# Side-chain replacements in a minibinder for a VOC domain-containing protein

The target was a VOC domain-containing protein from unclassified Candidatus Omnitrophota.

Target sequence: MRIGHIGISVSDLKRSTAFYKKHFGLVCEEKYHIENKGMTIALLKKGDFILELFEFKKFKPLPKYRRTLDSDLKTLGVKHFSVEVYDILKTFEKFKKTKVPFEKELQTFNNGARYFFIKDPDGILIEIMSKP

Starting binder sequence: SLPRLVARYLRQFVRDLKANGIKMTDQAKRSVLRYGVRYARRNAPRMGVRASIRRFFRPKFARLLSYV

Predicted complex (target, then binder):
Amino acid sequence: MRIGHIGISVSDLKRSTAFYKKHFGLVCEEKYHIENKGMTIALLKKGDFILELFEFKKFKPLPKYRRTLDSDLKTLGVKHFSVEVYDILKTFEKFKKTKVPFEKELQTFNNGARYFFIKDPDGILIEIMSKP
Amino acid sequence: SLPRLVARYLRQFVRDLKANGIKMTDQAKRSVLRYGVRYARRNAPRMGVRASIRRFFRPKFARLLSYV
């Protein structure tokens, strides 16, 4: 058993597709318009990692209580997704240089593993983790 | 040829999606053609050419239809 994909809703598909391509190398390989739902789906892929972006003509914005890590953790439901990277220090410096919004700067777990949190263009939290 | 056969299945896939109110972009058609050919080349020795093409398209159709 393994995770097949992760889905997120976004306010602007073009903007989000560009963000995930620039910062994660995810490429939009498939896009479908579902007429009766006013919905567009884009499948962004890199290797086995699949991110589905949903854009609706009408959407509800991310509520304020889900916009910080602490407040989001207290909210029931799926929280964030994580991306493992080989060189977390290099990745952290790259994101600082490109001025990606940070929710939490570089941290170290008790076992020595490192992580940080960024936000996508809609404030969706993304955890960046060191590979073992 | 394998690309022409995959393209035939893709045209039916596009028609079936359209009948259910789902529209593919031209970029998506090109990408799905390329991946369908790659998938069938990799899997046809074990499962046969047509079976590999159906295995590629059927789950894709079922998932998209779940949104309708």

All structures and binding effects were predicted from computer models, not measured.

Variant 1. The takeaway for Ile22→Tyr + Tyr35→Phe was that predicted binding deteriorated relative to the template (the best design so far, here the starting binder). In the template, loop residue Ile22 lay against target Tyr32 and Ile34, while Tyr35 in helix 2 hydrogen-bonded to target Glu29. The variant could not be placed reliably on the target, and this pair alone could not separate the added bulk from the missing hydroxyl.

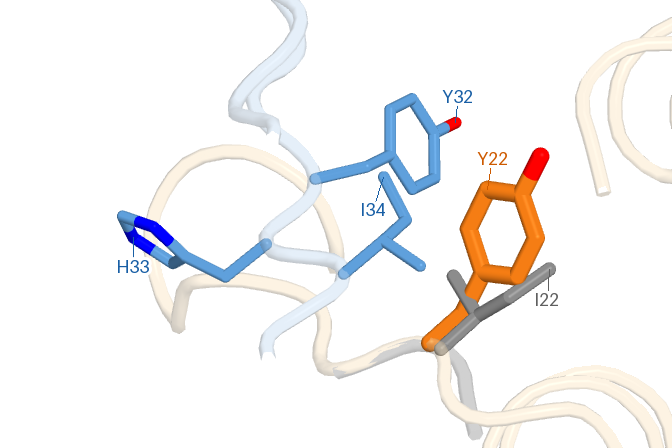
Ile22→Tyr near target Tyr32, His33 and Ile34, with the old side chain gray, the new one orange and target residues blue. The close-ups each come from a single predicted structure, whose polar contacts are dashed; a bond that most other predictions lack is treated as absent in the text.

Variant 2. With Lys23→Glu, predicted binding came out about equal to the template's, and the replacement was not kept. This loop residue retained its backbone hydrogen bond to target His33, a bond that needs no particular side chain. Elsewhere, binder Gly21 lost its backbone bond to target Glu35 and binder Tyr67 slipped off target Ile34, at no evident net cost.

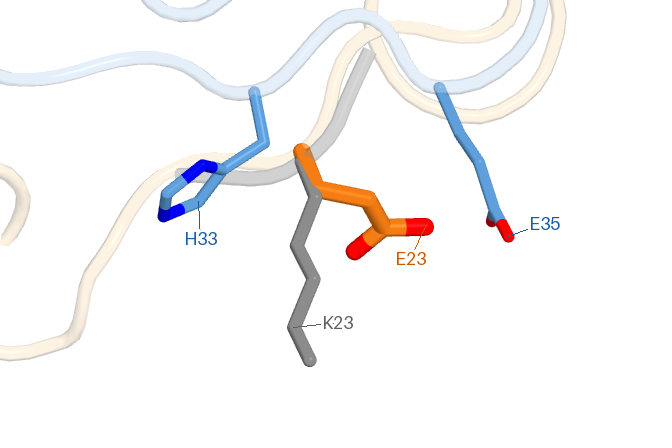
Lys23→Glu with target His33 and Glu35.

Variant 3. Introducing Ile22→Tyr alone lowered the binder's predicted affinity, so the template stood. Again no dependable bound structure emerged, showing that this replacement could by itself account for the decline in variant 1. The space beside target Tyr32 and Ile34 probably suited a compact aliphatic group better than a large ring with a polar tip.

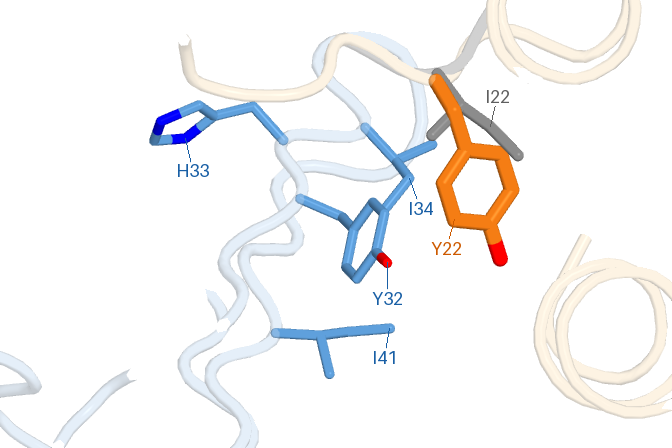
Ile22→Tyr with target Tyr32, His33, Ile34 and Ile41.

Variant 4. The Gln27→Met variant's engagement with the target likely intensified in the model, and it became the template. In helix 2, Gln27 had hydrogen-bonded to the backbone of target Cys28, whereas methionine rested against target Glu29. Binder Thr25 gained a hydrogen bond to the backbone of target Lys31, while Tyr67 left target Ile34. Even charged residues offer nonpolar carbons, which flexible methionine may have covered well.

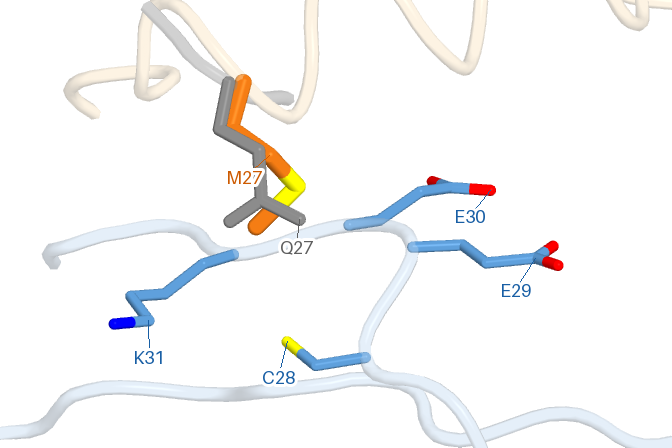
Gln27→Met with target Cys28, Glu29, Glu30 and Lys31.

Variant 5. For Val68→Ile, the takeaway was that computed binding held steady, and valine stayed. At the binder's C terminus, valine had only grazed target Ile34 and Lys37. The larger isoleucine made firmer contact with Ile34, but binder Tyr67 lost touch with target Met39, so gain and loss may have cancelled.

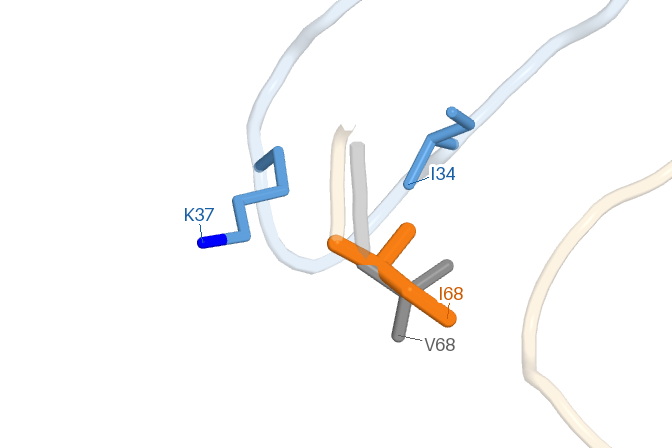
Val68→Ile with target Ile34 and Lys37.

Variant 6. With Leu17→Val + Lys60→Gln, predicted binding came out stronger than the template's, and both were carried forward. Leu17 in helix 1 had touched target Tyr32. Lys60 in helix 3 had formed a salt bridge with target Glu30 but sat near the like charge of target Lys45. Neither new residue made a lasting target contact.

Around them, binder Ala28 reached target Tyr32, binder Arg34 paired with target Glu29, and binder Tyr35 shifted its packing from Glu29 to Glu30. Binder Val32 and Arg63 lost their packing with target Glu30 and His5, respectively. Relieved repulsion or a resettled helix 2 might explain the gain, but neither replacement was tested alone.

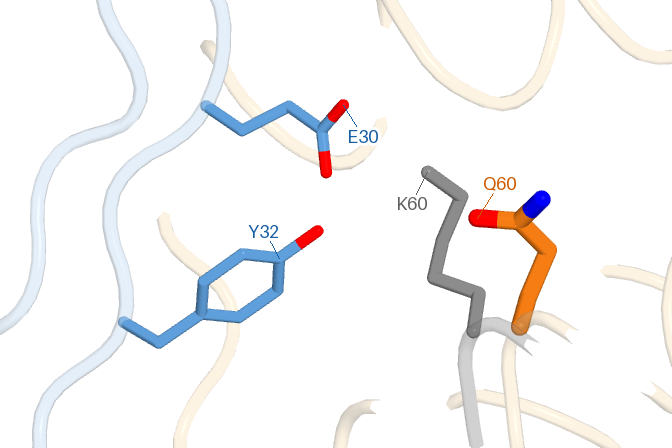
Lys60→Gln with target Glu30 and Tyr32.

Variant 7. Introducing Met27→Gln lowered the expected affinity, and methionine was retained. In this template, Met27 stretched along target Cys28, Glu29 and Glu30. Glutamine restored the hydrogen bond to the Cys28 backbone and still touched Cys28 and Glu29, but no longer Glu30. As in variant 4, nonpolar coverage seemed worth more here than the hydrogen bond.

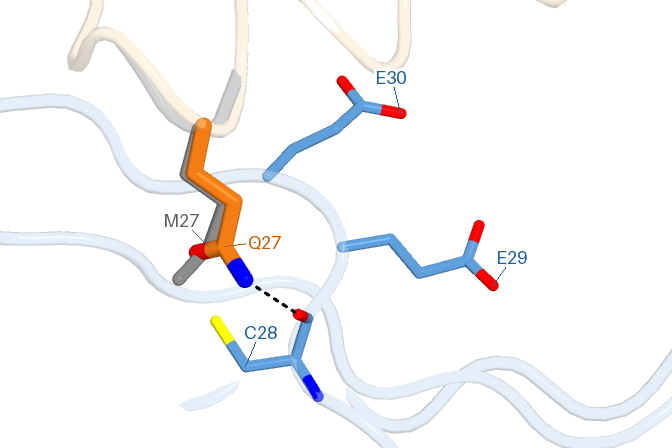
Met27→Gln with target Cys28, Glu29 and Glu30.

Variant 8. The Tyr35→Phe variant's predicted engagement with the target faded, so the template was unchanged. Tyr35 had hydrogen-bonded to target Glu29 and Lys45 while leaning on Glu30. Phenylalanine merely touched Glu29, and the salt bridge from binder Arg34 to Glu29 also disappeared. The hydroxyl, which can both donate and accept hydrogen bonds, apparently helped organize this charged patch.

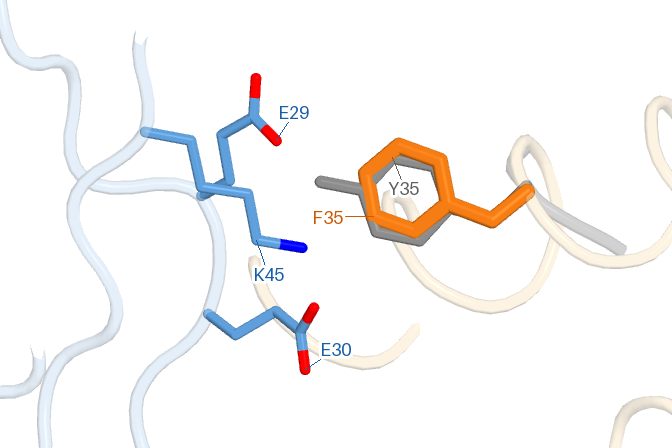
Tyr35→Phe with target Glu29, Glu30 and Lys45.

Variant 9. The takeaway for Ile22→Val + Met24→Arg was a sharp deterioration in predicted binding, and both were discarded. Both original loop residues had contacted target Tyr32, with Ile22 also reaching Ile34. The model found no convincing placement for the variant. Trimming one hydrophobic side chain and putting a charge on its neighbor plausibly disrupted that cluster, though their separate effects were unknown.

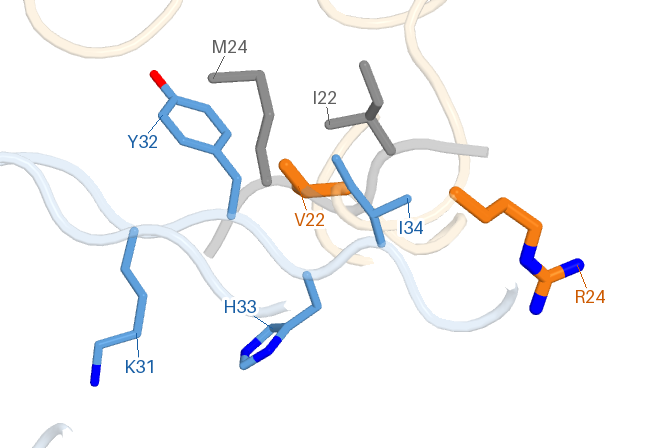
Ile22→Val + Met24→Arg laid onto the template's pose, with target Lys31, Tyr32, His33 and Ile34.

Variant 10. With Leu64→Met + Tyr67→Thr, computed binding came out far weaker than the template's, and neither was kept. In helix 3, Leu64 had met target Tyr32, while Tyr67 nestled among target Ile34, Ile41, Glu52 and Phe54 and hydrogen-bonded to Glu52. The variant's position on the target was uncertain. Threonine was probably too short to fill the tyrosine's site, although the methionine may also have contributed.

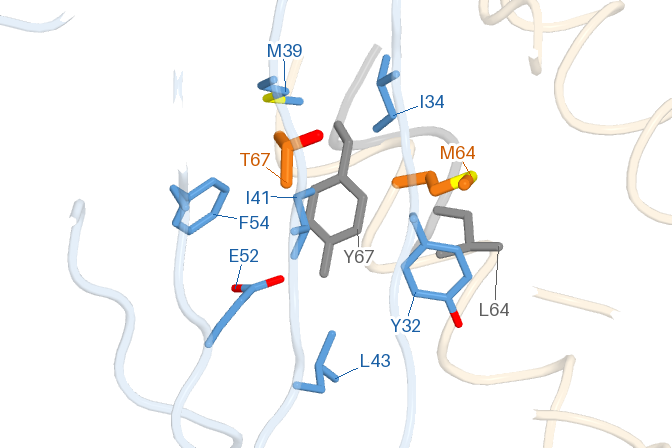
Leu64→Met + Tyr67→Thr with target Tyr32, Ile34, Met39, Ile41, Leu43, Glu52 and Phe54.

Variant 11. Introducing Lys23→Arg + Met27→Glu greatly lowered the predicted affinity, and the template stood. Lys23 had bonded through its backbone to target His33 and lain against it, while Met27 covered target Cys28 through Glu30. No trustworthy complex was obtained. Arginine preserved the charge at 23, whereas glutamate at 27 would face the acidic Glu29 and Glu30, making repulsion the likelier, though unproven, cause.

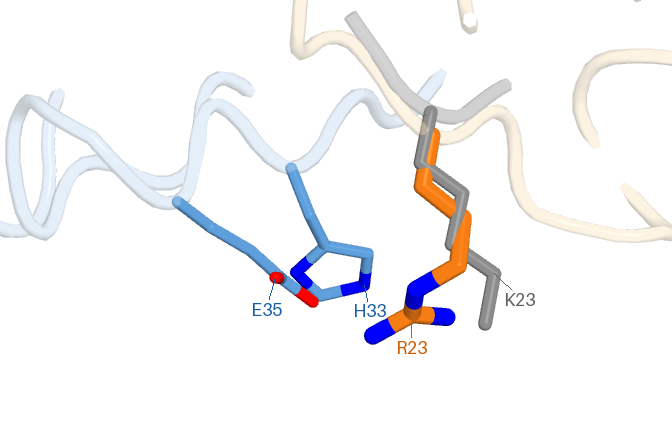
Lys23→Arg with target His33 and Glu35.

Variant 12. The Lys23→Glu + Thr25→Ser variant's engagement with the target likely remained steady in the model, and it was not adopted. Both loop positions kept their contacts, Glu23 with target His33 and Ser25 with target Lys31. Serine retains threonine's hydroxyl, which presumably preserved the side-chain hydrogen bond to the Lys31 backbone. Binder Ser31 stopped packing against target Glu29 without an evident penalty.

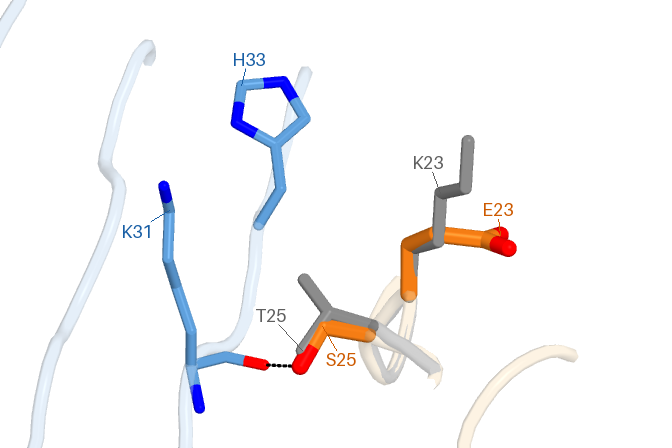
Lys23→Glu + Thr25→Ser with target Lys31 and His33.

Variant 13. For Leu64→Val, the takeaway was that modelled binding deteriorated, so leucine stayed. Valine still touched target Tyr32, and binder Val68 gained contact with target Ile34. In helix 2, however, Ser31 and Tyr35 lost their packing with target Glu29 and Glu30, respectively, and Arg34 lost its salt bridge to Glu29. The shorter side chain may have changed how the whole binder sat.

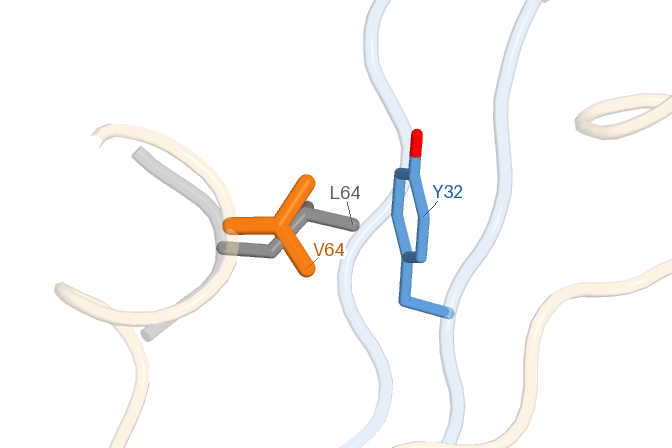
Leu64→Val with target Tyr32.

Variant 14. With Leu33→Lys + Val37→Leu, predicted binding came out level with the template's, and neither was carried forward. These helix 2 positions had no persistent target contact before or after, which probably explained why a new charge and a larger side chain were tolerated together.

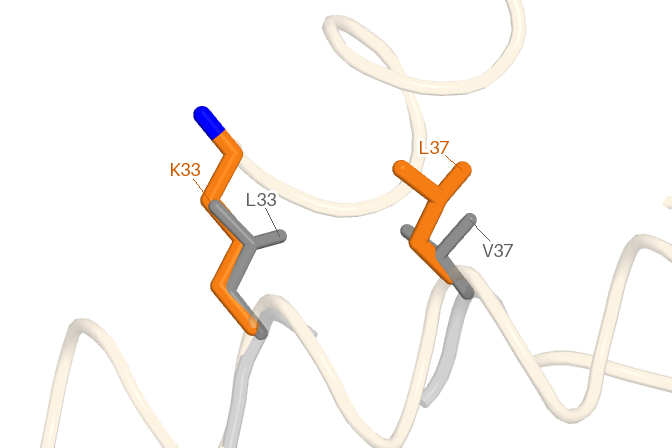
Leu33→Lys + Val37→Leu, with no target residue near enough to be drawn.

Variant 15. Introducing Lys23→Glu alone into the current template left its predicted affinity about the same, and lysine stayed. Glutamate kept both the backbone hydrogen bond and the packing with target His33. Together with variants 2 and 12, this suggested that the main chain mattered more than the charge here.

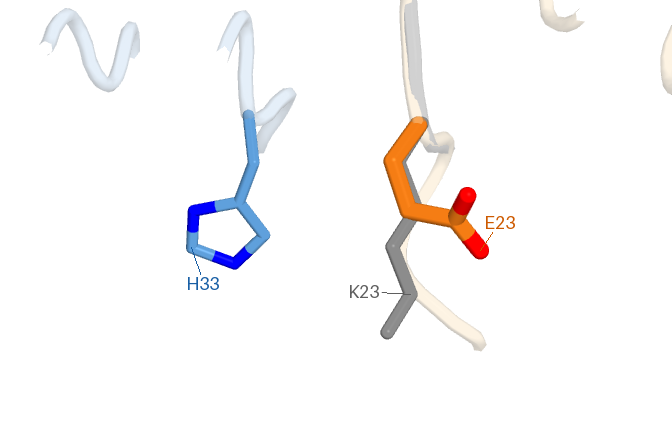
Lys23→Glu with target His33.

Variant 16. The Met27→Gln + Gly36→Ala variant's computed engagement with the target faded, and both were dropped. Glutamine hydrogen-bonded to the backbone of target Cys28 but packed only against Glu29, giving up methionine's broader coverage. Position 36 in helix 2 made no regular target contact with either residue. The decline matched variant 7, so losing methionine was probably sufficient.

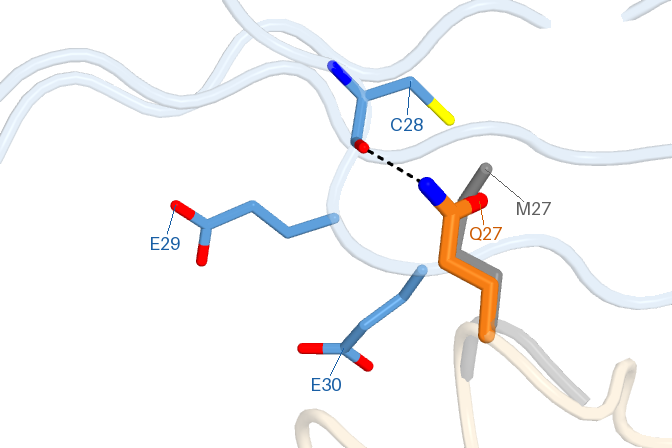
Met27→Gln with target Cys28, Glu29 and Glu30.

Variant 17. The takeaway for Ile22→Asp + Arg63→Gln was that predicted binding deteriorated steeply, leaving the template in place. Ile22 had covered target Tyr32 and Ile34, and Arg63 in helix 3 now formed a salt bridge with target Glu30. The variant had no well-defined bound position. A carboxylate in the hydrophobic cluster and the removal of an ion pair could each have been costly.

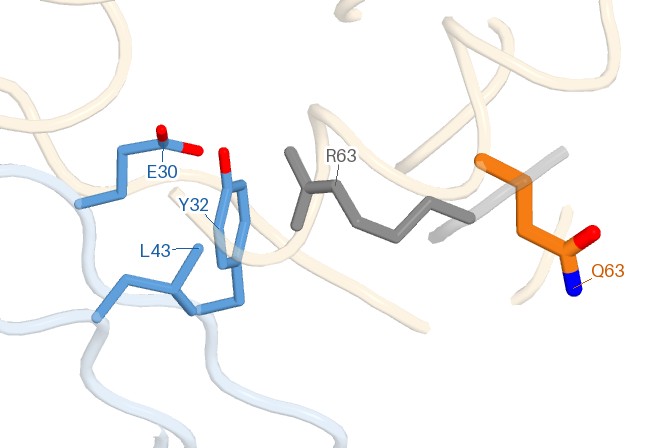
Arg63→Gln laid onto the template's pose, with target Glu30, Tyr32 and Leu43.

Variant 18. With Phe61→Arg, predicted binding came out stronger than the template's, and the variant took its place. Neither phenylalanine nor arginine at this helix 3 position touched the target consistently, so the contacts did not explain the gain.

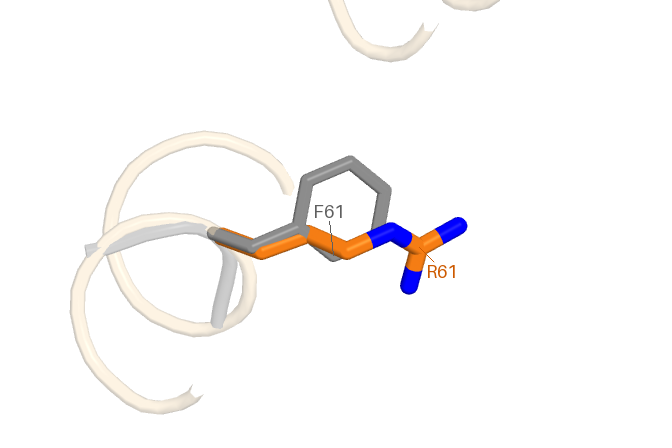
Phe61→Arg, with no target residue near enough to be drawn.

Variant 19. Introducing Arg63→Glu lowered the expected affinity, and arginine was retained. The salt bridge to target Glu30 gave way to a negative charge near target Glu52. Binder Tyr67 also lost its packing with Glu52 and its backbone hydrogen bond to target Lys37. Repulsion from this acidic surface probably unsettled the end of helix 3.

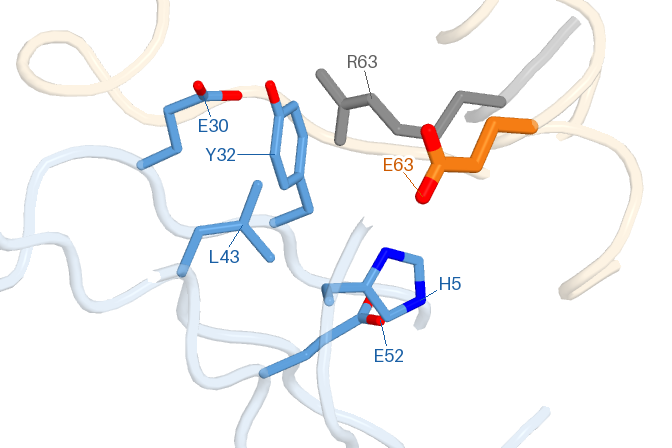
Arg63→Glu with target His5, Glu30, Tyr32, Leu43 and Glu52.

The best design overall was variant 18, carrying Leu17→Val + Gln27→Met + Lys60→Gln + Phe61→Arg. It had a confidently modelled interface and was predicted to bind far better than the starting binder.

Final binder sequence: SLPRLVARYLRQFVRDVKANGIKMTDMAKRSVLRYGVRYARRNAPRMGVRASIRRFFRPQRARLLSYV

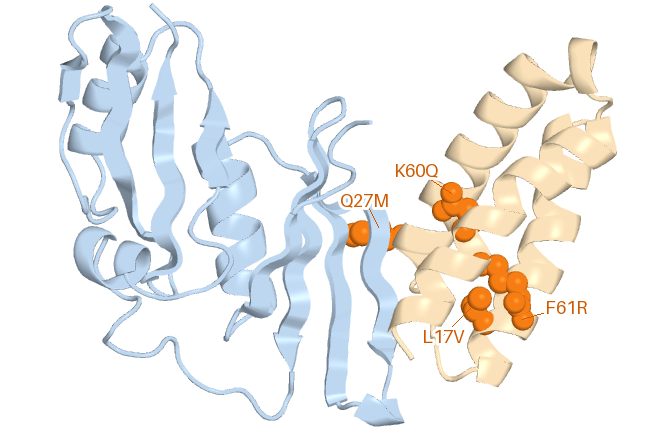
The final complex, with the target pale blue, the binder pale orange and side chains that differ from the start as orange spheres.

Against this target, the predictions favored hydrophobic cover for Tyr32 and Ile34, supplied mainly by binder Ile22, Met24 and Leu64. Binder Tyr67 added a large ring beside target Ile41 and Phe54 and a hydrogen bond to Glu52, although it was replaced only as part of a pair. Binder positions 23 and 25 held the target strand at His33 and Lys31 through backbone hydrogen bonds, tolerating either charge at 23 and either small hydroxyl side chain at 25.

Around the target's acidic Glu29 and Glu30, the predictions favored flexible, nonpolar methionine at binder position 27, tyrosine's hydroxyl at 35 and arginine's positive charge at 63, with binder Arg34 supplying a further salt bridge. They disfavored tyrosine at 22, glutamine at 27, phenylalanine at 35, valine at 64 and glutamate at 63. Charges at 22, 24 or 27 and threonine at 67 also looked best avoided, though that evidence came only from paired replacements.